The target is a putative nucleic acid-binding protein from Archaea that contains a PIN domain. Its site is mostly helical, with aliphatic and aromatic side chains lying among charged ones.

Target sequence: MIVIDASAIAKYVLKEEHWEQVRDYLTAEPRSLDLALAEVSNAIWKHQVIYRKISSSEAKVLFKVLQKLGADVLILESFVGYLSGATEIAVKLGLDVVFIE

Starting design, a 75-residue minibinder: DIYRDHVYSLMYIMINRYRRKREELSEKGREALDRARAALEKFEKGEVSEEELREAFVEFFRSIGRDDFAAWIFA

Predicted structure:
């Protein structure tokens, strides 16, 4: 069982450093919190609006990618019901903290 | 193109997943999966065109009833 957090998902979606390692973890049906999708959505928005690193059309593509990940790639757990395993995997993958909006 | 890069990386993910679940596929699905995997390996070596790779992915996803992914490849 592999658990993946919002920072790792964002690395894949935004093609940041080590995104290929995250892609490979995604082949193994990783678990994540449903809250992580909101956190990654916020990261995409910041890259468009605050950092201006991506255009609005590029951001729309990335939101569609995130929706596909949530629907067909990730096994999502309820934030309230989540158990302890995510912390160990997040440490191994390079954790960005939950309050990154 | 960011869209194309993501289509291919998502297809990579899904192909490798169905490789692990090969026994859950129909006979036609398994044959199409094997062709898609071979096409991906050859594409990485430069031995098949991008169009040939896309066609193999489309054939696979249609064979398992996922026309939504097939449409993504050409969007």

All structures and outcomes here come from computational prediction, and none is an experimental measurement. Every replacement is in the binder. Each mutant is built on and compared with the baseline, the best design so far, and its replacements are carried forward only if it ranks better.

## Mutant 1: H6F

Q: H6, on the binder's first helix, lies against target Y12, V13, K15 and V65 and hydrogen-bonds to the V13 backbone. What does H6F do?

A: Predicted affinity is lower. Phenylalanine keeps those neighbors and adds target L62 but cannot form the hydrogen bond, while binder I2 loses target L62 and binder S9 loses target W19. The site may favor a compact, polar ring.

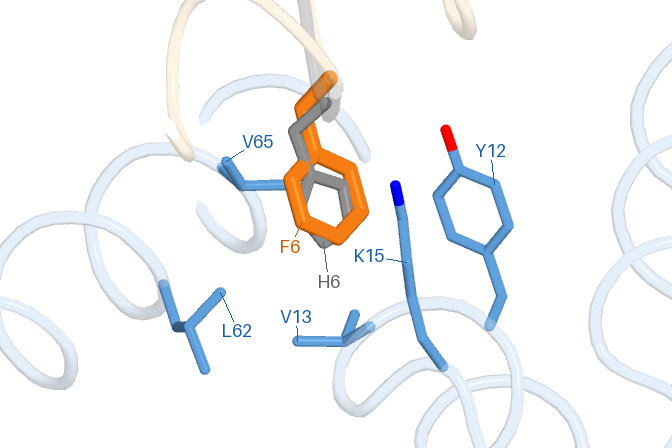
H6F beside target Y12, V13, K15, L62 and V65, with the old side chain gray, the new one orange and target residues blue. In every panel, a dashed line is a polar contact in that particular model; the text goes by what most predictions agree on, which may be fewer bonds.

## Mutant 2: I13V

Q: Binder I13, also on helix 1, nestles among target Y12, R23, L26 and T27. How does I13V fare?

A: It is predicted to be tolerated, with no real gain. Valine, a carbon shorter, no longer reaches target Y12 but keeps the others. Its branched, nonpolar shape apparently suffices.

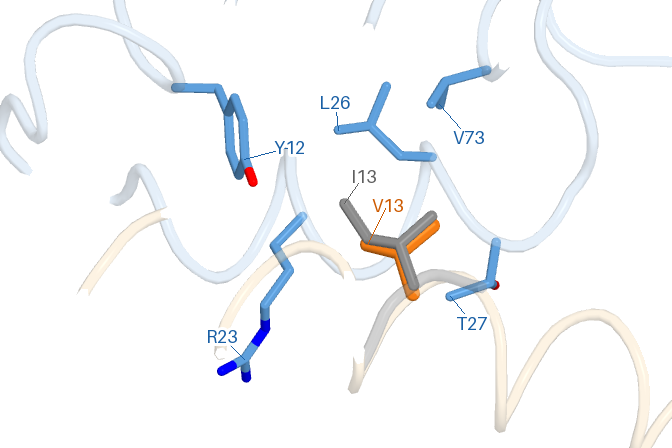
I13V with target Y12, R23, L26, T27 and V73.

## Mutant 3: I13T

Q: What does I13T do in that same patch of target Y12, R23, L26 and T27?

A: The mutant ranks far worse, and no reliable binding pose emerges. Threonine is shaped like the tolerated valine, with a hydroxyl in place of a methyl, so polarity is the likely problem. Burying a hydroxyl is costly unless it finds a partner.

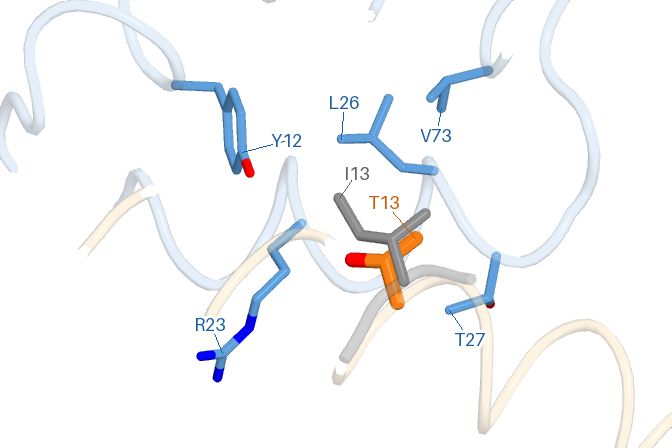
I13T with target Y12, R23, L26, T27 and V73.

## Mutant 4: N16D

Q: Binder N16, a turn farther along, rests on target T27. What follows from N16D?

A: It is predicted to be damaging. Aspartate still touches T27, so the contacts offer no explanation. A negative charge may be unwelcome near target D24 and E29.

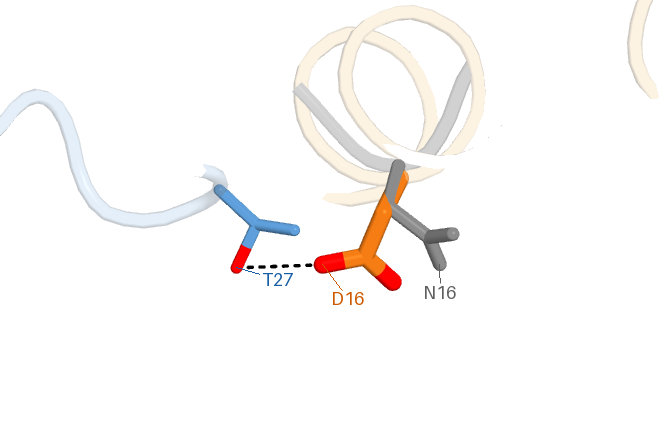
N16D next to target T27.

## Mutant 5: H6N

Q: Binder H6 combines its bond to the target V13 backbone with packing against Y12, V13, K15 and V65. How does H6N compare?

A: It ranks worse. Asparagine hydrogen-bonds to target K15 instead and packs only against V65. Polarity without the ring's broad surface seems insufficient.

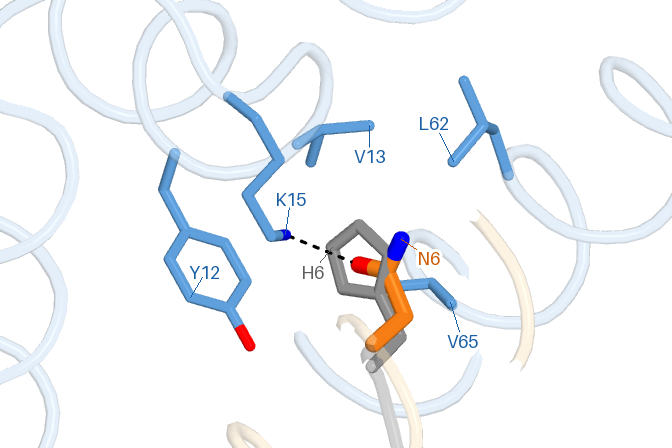
H6N with target Y12, V13, K15, L62 and V65.

## Mutant 6: Y3E+I13G+F69K

Q: Binder Y3 touches target V61, binder I13 sits in the patch around target L26, and F69, on the binder's fourth helix, leans on target K68 and D72. What does Y3E+I13G+F69K do?

A: Predicted affinity is far lower, and the binder's placement becomes uncertain. Glycine removes a packing side chain and tends to weaken helices, while two aromatic rings give way to charges. Any of these could contribute.

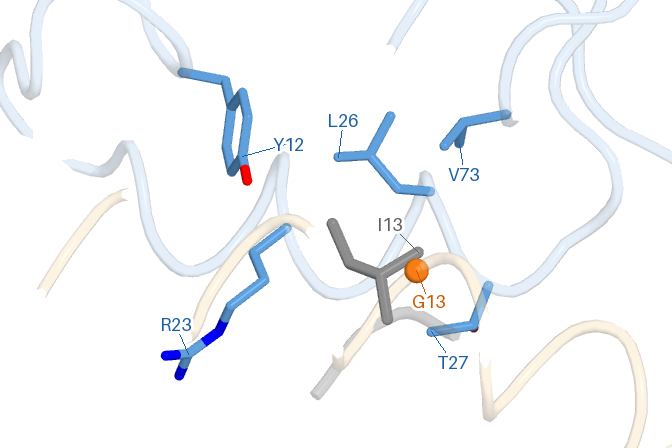
I13G with target Y12, R23, L26, T27 and V73.

## Mutant 7: K21H

Q: Binder K21, on helix 1, forms a salt bridge with E29 in a target loop. What happens with K21H?

A: The ranking is essentially unchanged. Histidine hydrogen-bonds to E29, and binder I13 picks up target V73. A hydrogen bond seems an adequate substitute for the charge pair.

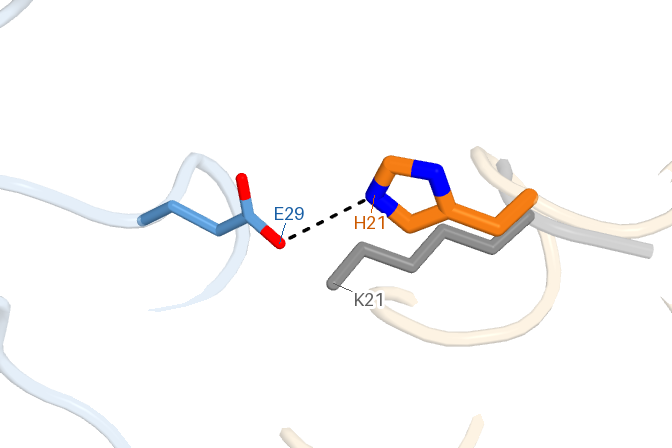
K21H next to target E29.

## Mutant 8: R17I

Q: Binder R17, on helix 1, hydrogen-bonds to the backbone of target L26, D72 and V73 and lies along T27, E29 and V73. How does R17I fare?

A: It is predicted to be advantageous and becomes the baseline. Isoleucine gives up the hydrogen bonds but retains the packing. Binder H6 gains target L62, and binder L10 gains target K68 and a backbone hydrogen bond to target Y12. Arginine's bonds may not have repaid the cost of stripping water from its charge, and a compact nonpolar group may let the helix settle better.

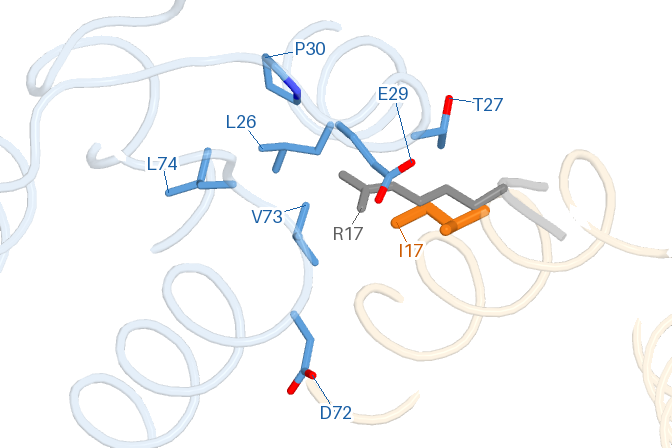
R17I with target L26, T27, E29, P30, D72, V73 and L74.

## Mutant 9: L10F+Y12H+R66F

Q: Binder L10 contacts target Y12 and K68, binder Y12 lies on target R23 and T27, and R66, in a binder loop, pairs with target D72. What comes of L10F+Y12H+R66F?

A: The combination is predicted to be severely damaging, leaving no dependable pose. Crowding at position 10, a smaller ring at 12 and the removal of a salt bridge at 66 are all plausible causes that cannot be separated here.

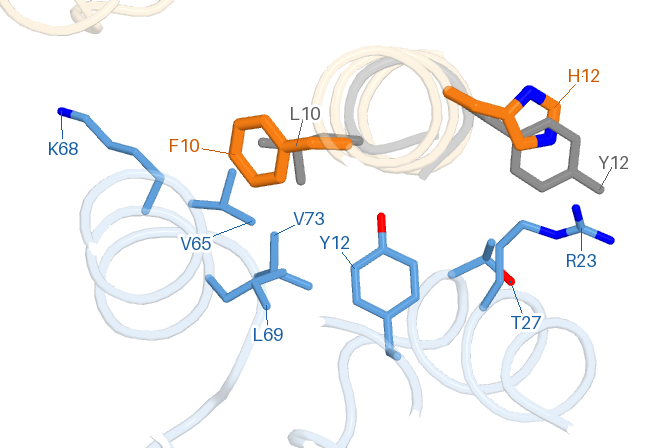
L10F and Y12H with target Y12, R23, T27, V65, K68, L69 and V73.

## Mutant 10: E44Q

Q: E44, on the binder's second helix, has no lasting contact with the target. What does E44Q do?

A: Predicted affinity is about the same, and glutamine also stays clear of the target. Binder H6 loses target L62 and binder L10 loses its bond to target Y12, suggesting that these contacts matter little.

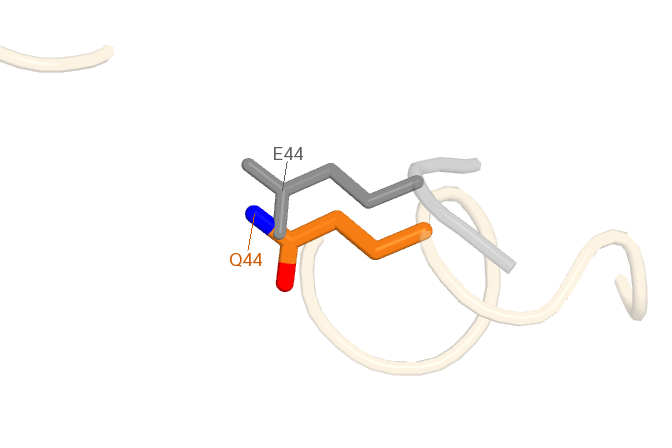
E44Q, with no target residue near enough to draw.

## Mutant 11: I13Y

Q: Binder I13 now touches target Y12, R23, L26, T27 and V73. How does I13Y compare?

A: It ranks far worse, with no trustworthy pose. Tyrosine is probably too bulky for this space. Together with valine and threonine, it suggests that the position needs a modest, nonpolar side chain.

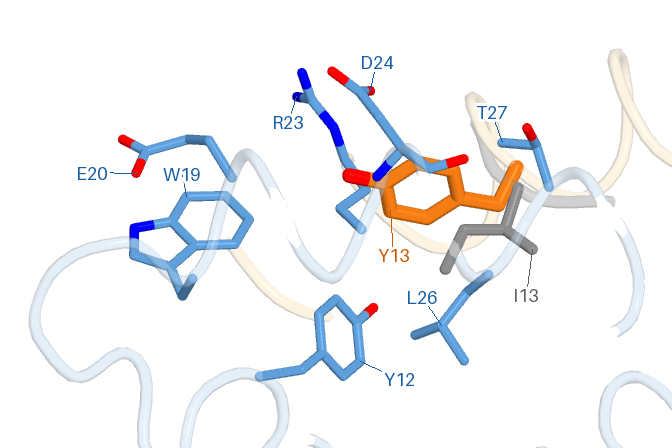
I13Y laid onto the earlier design's pose, with target Y12, W19, E20, R23, D24, L26 and T27.

## Mutant 12: E59A

Q: E59, on the binder's third helix, makes no consistent target contact. What follows from E59A?

A: The replacement is predicted to be neutral and is not kept. Alanine makes no steady contact either, so this charge appears to contribute little.

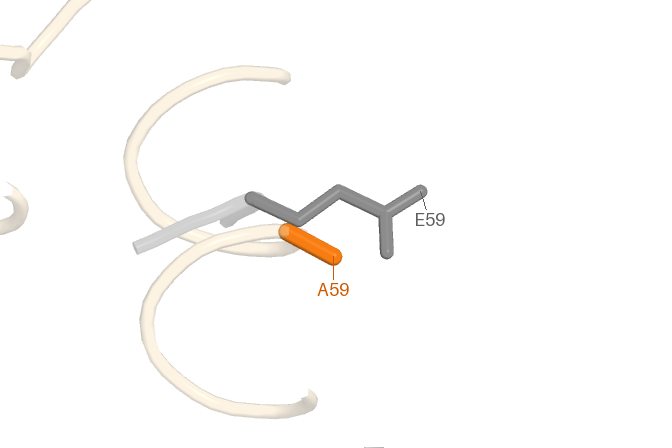
E59A, with no target residue within drawing range.

## Mutant 13: I2L+Y3H+L53M

Q: At the start of helix 1, binder I2 touches target E58 and L62, and binder Y3 touches target V61. Binder L53, on helix 3, has no regular target contact. What does I2L+Y3H+L53M do?

A: Predicted affinity is higher, and all three replacements enter the baseline. L2 adds target V61, H3 keeps V61, and M53 remains off the interface. Binder H6 loses target L62, while the hydrogen bonds from binder L10 to target Y12 and from binder R20 to target T27 drop out. Leucine may fit the nonpolar V61 and L62 surface better, but no replacement can be credited alone.

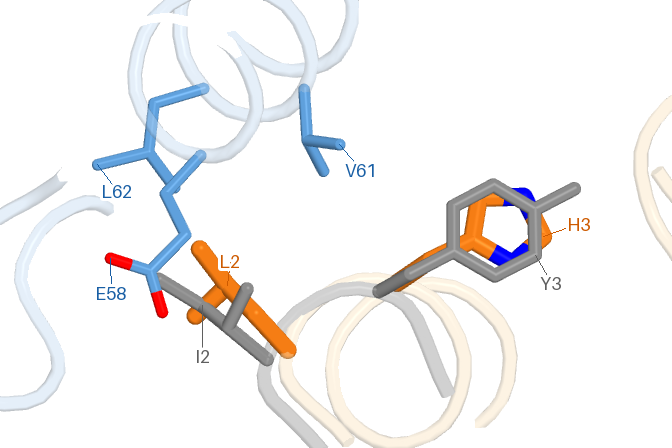
I2L and Y3H with target E58, V61 and L62.

## Mutant 14: S9D

Q: Binder S9, on helix 1, hydrogen-bonds to target Y12 and K15 and sits against target Y12 and W19. How does S9D fare?

A: It ranks better and becomes the baseline. Aspartate keeps the packing, adds target R23, and trades serine's hydrogen bonds for salt bridges with K15 and R23. Binder H6 regains target L62 and loses target Y12. The gain probably comes from placing a negative charge between positive ones, an arrangement that N16D did not achieve.

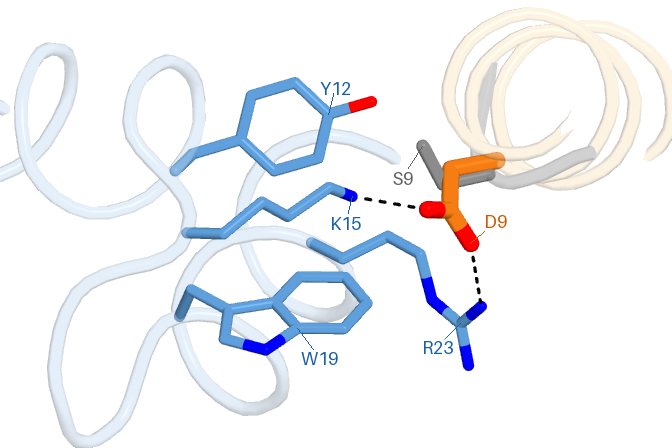
S9D with target Y12, K15, W19 and R23.

## Mutant 15: H6Y

Q: Binder H6 now packs against target V13, K15, L62 and V65, still bonded to the V13 backbone. What happens with H6Y?

A: Predicted affinity is much lower. Tyrosine keeps a bond to that backbone and swaps V13 packing for target Y12. Binder D9 gains a hydrogen bond to target Y12, but binder L2, D9 and L10 lose target L62, W19 and K68, respectively. The backbone bond is evidently not enough, and the larger ring may displace the helix.

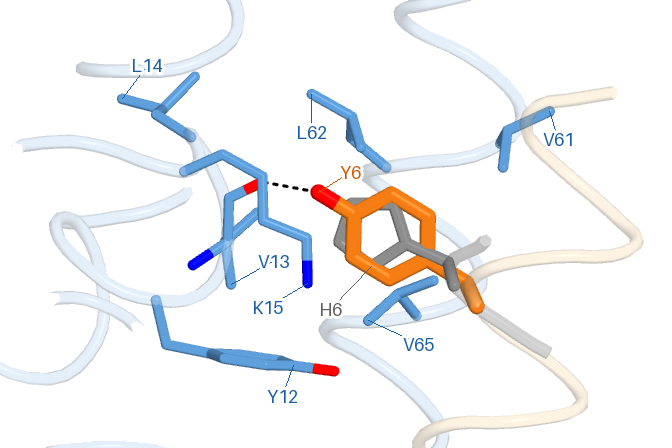
H6Y with target Y12, V13, L14, K15, V61, L62 and V65.

## Mutant 16: D5E+H6Y+N16Q

Q: Binder D5, on helix 1, has no stable target contact, H6 bonds to the target V13 backbone, and N16 rests on target T27. What does D5E+H6Y+N16Q do?

A: It ranks worse. E5 grazes target K15, Q16 stays on T27, and Y6 keeps the backbone bond and adds target Y12. Binder D9 again bonds to target Y12, while binder D9, L10 and Y12 lose target W19, K68 and R23, respectively. H6Y is the likely liability. The drop is smaller than with H6Y alone, so the other replacements may partly compensate.

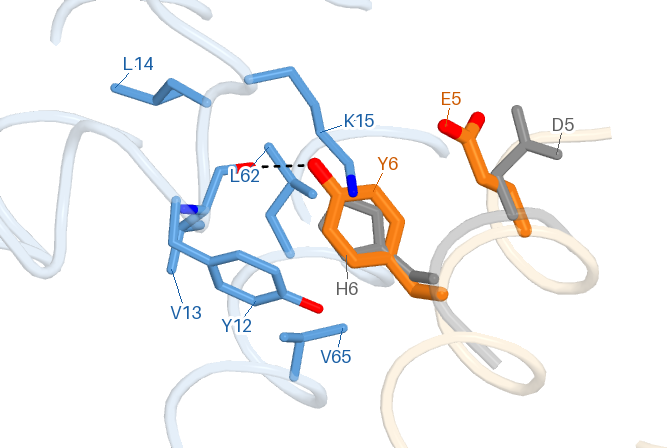
H6Y and D5E with target Y12, V13, L14, K15, L62 and V65.

## Mutant 17: H6W

Q: Binder H6 sits among target V13, K15, L62 and V65 with its backbone bond intact. How does H6W compare?

A: It is predicted to be highly damaging. Tryptophan adds target Y12 and V61 but loses the bond. Binder D9 and R20 gain hydrogen bonds to target Y12 and T27, yet binder L2, H3 and D9 lose target L62, V61 and W19, respectively. As with the other large rings, extra reach seems to come at the neighbors' expense.

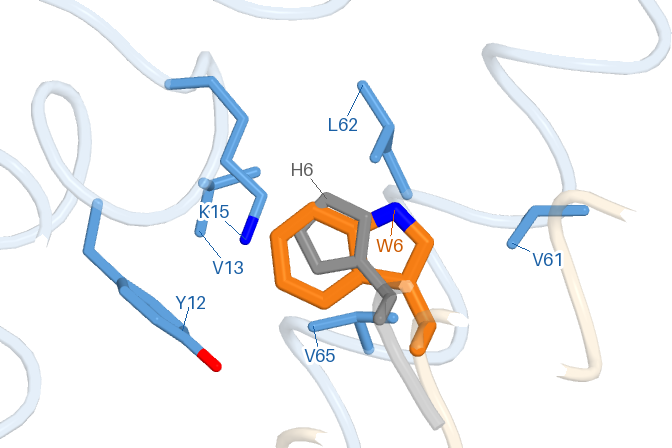
H6W with target Y12, V13, K15, V61, L62 and V65.

## What the target wants

The best design overall is mutant 14, carrying I2L+Y3H+S9D+R17I+L53M. It ranks far better than the start, and its interface is predicted with confidence.

Final sequence: DLHRDHVYDLMYIMINIYRRKREELSEKGREALDRARAALEKFEKGEVSEEEMREAFVEFFRSIGRDDFAAWIFA

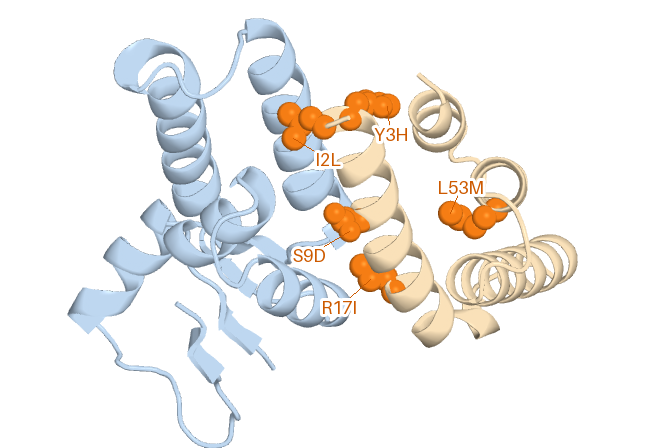
The whole final complex, with the target pale blue, the binder pale orange and side chains that differ from the start as orange spheres.

The predictions favor an interface carried mainly by the binder's first helix. They favor histidine at position 6, compact enough to pack while bonding to the target V13 backbone, and aspartate at 9, between target K15 and R23. Position 13 suits isoleucine or valine near target L26, and 17 suits isoleucine against target T27 and V73.

Around this core, binder L2 and H3 cover target V61, and position 21 accepts lysine or histidine facing target E29. Binder R66, F69 and W72 meet the target helix bearing K68 and D72, though none was tested alone.

The predictions disfavor larger rings or asparagine at binder position 6, polar or bulky side chains at 13, and aspartate at 16. Added contacts alone are a poor guide, since the modelled fit depends on matching size, polarity and charge to each spot.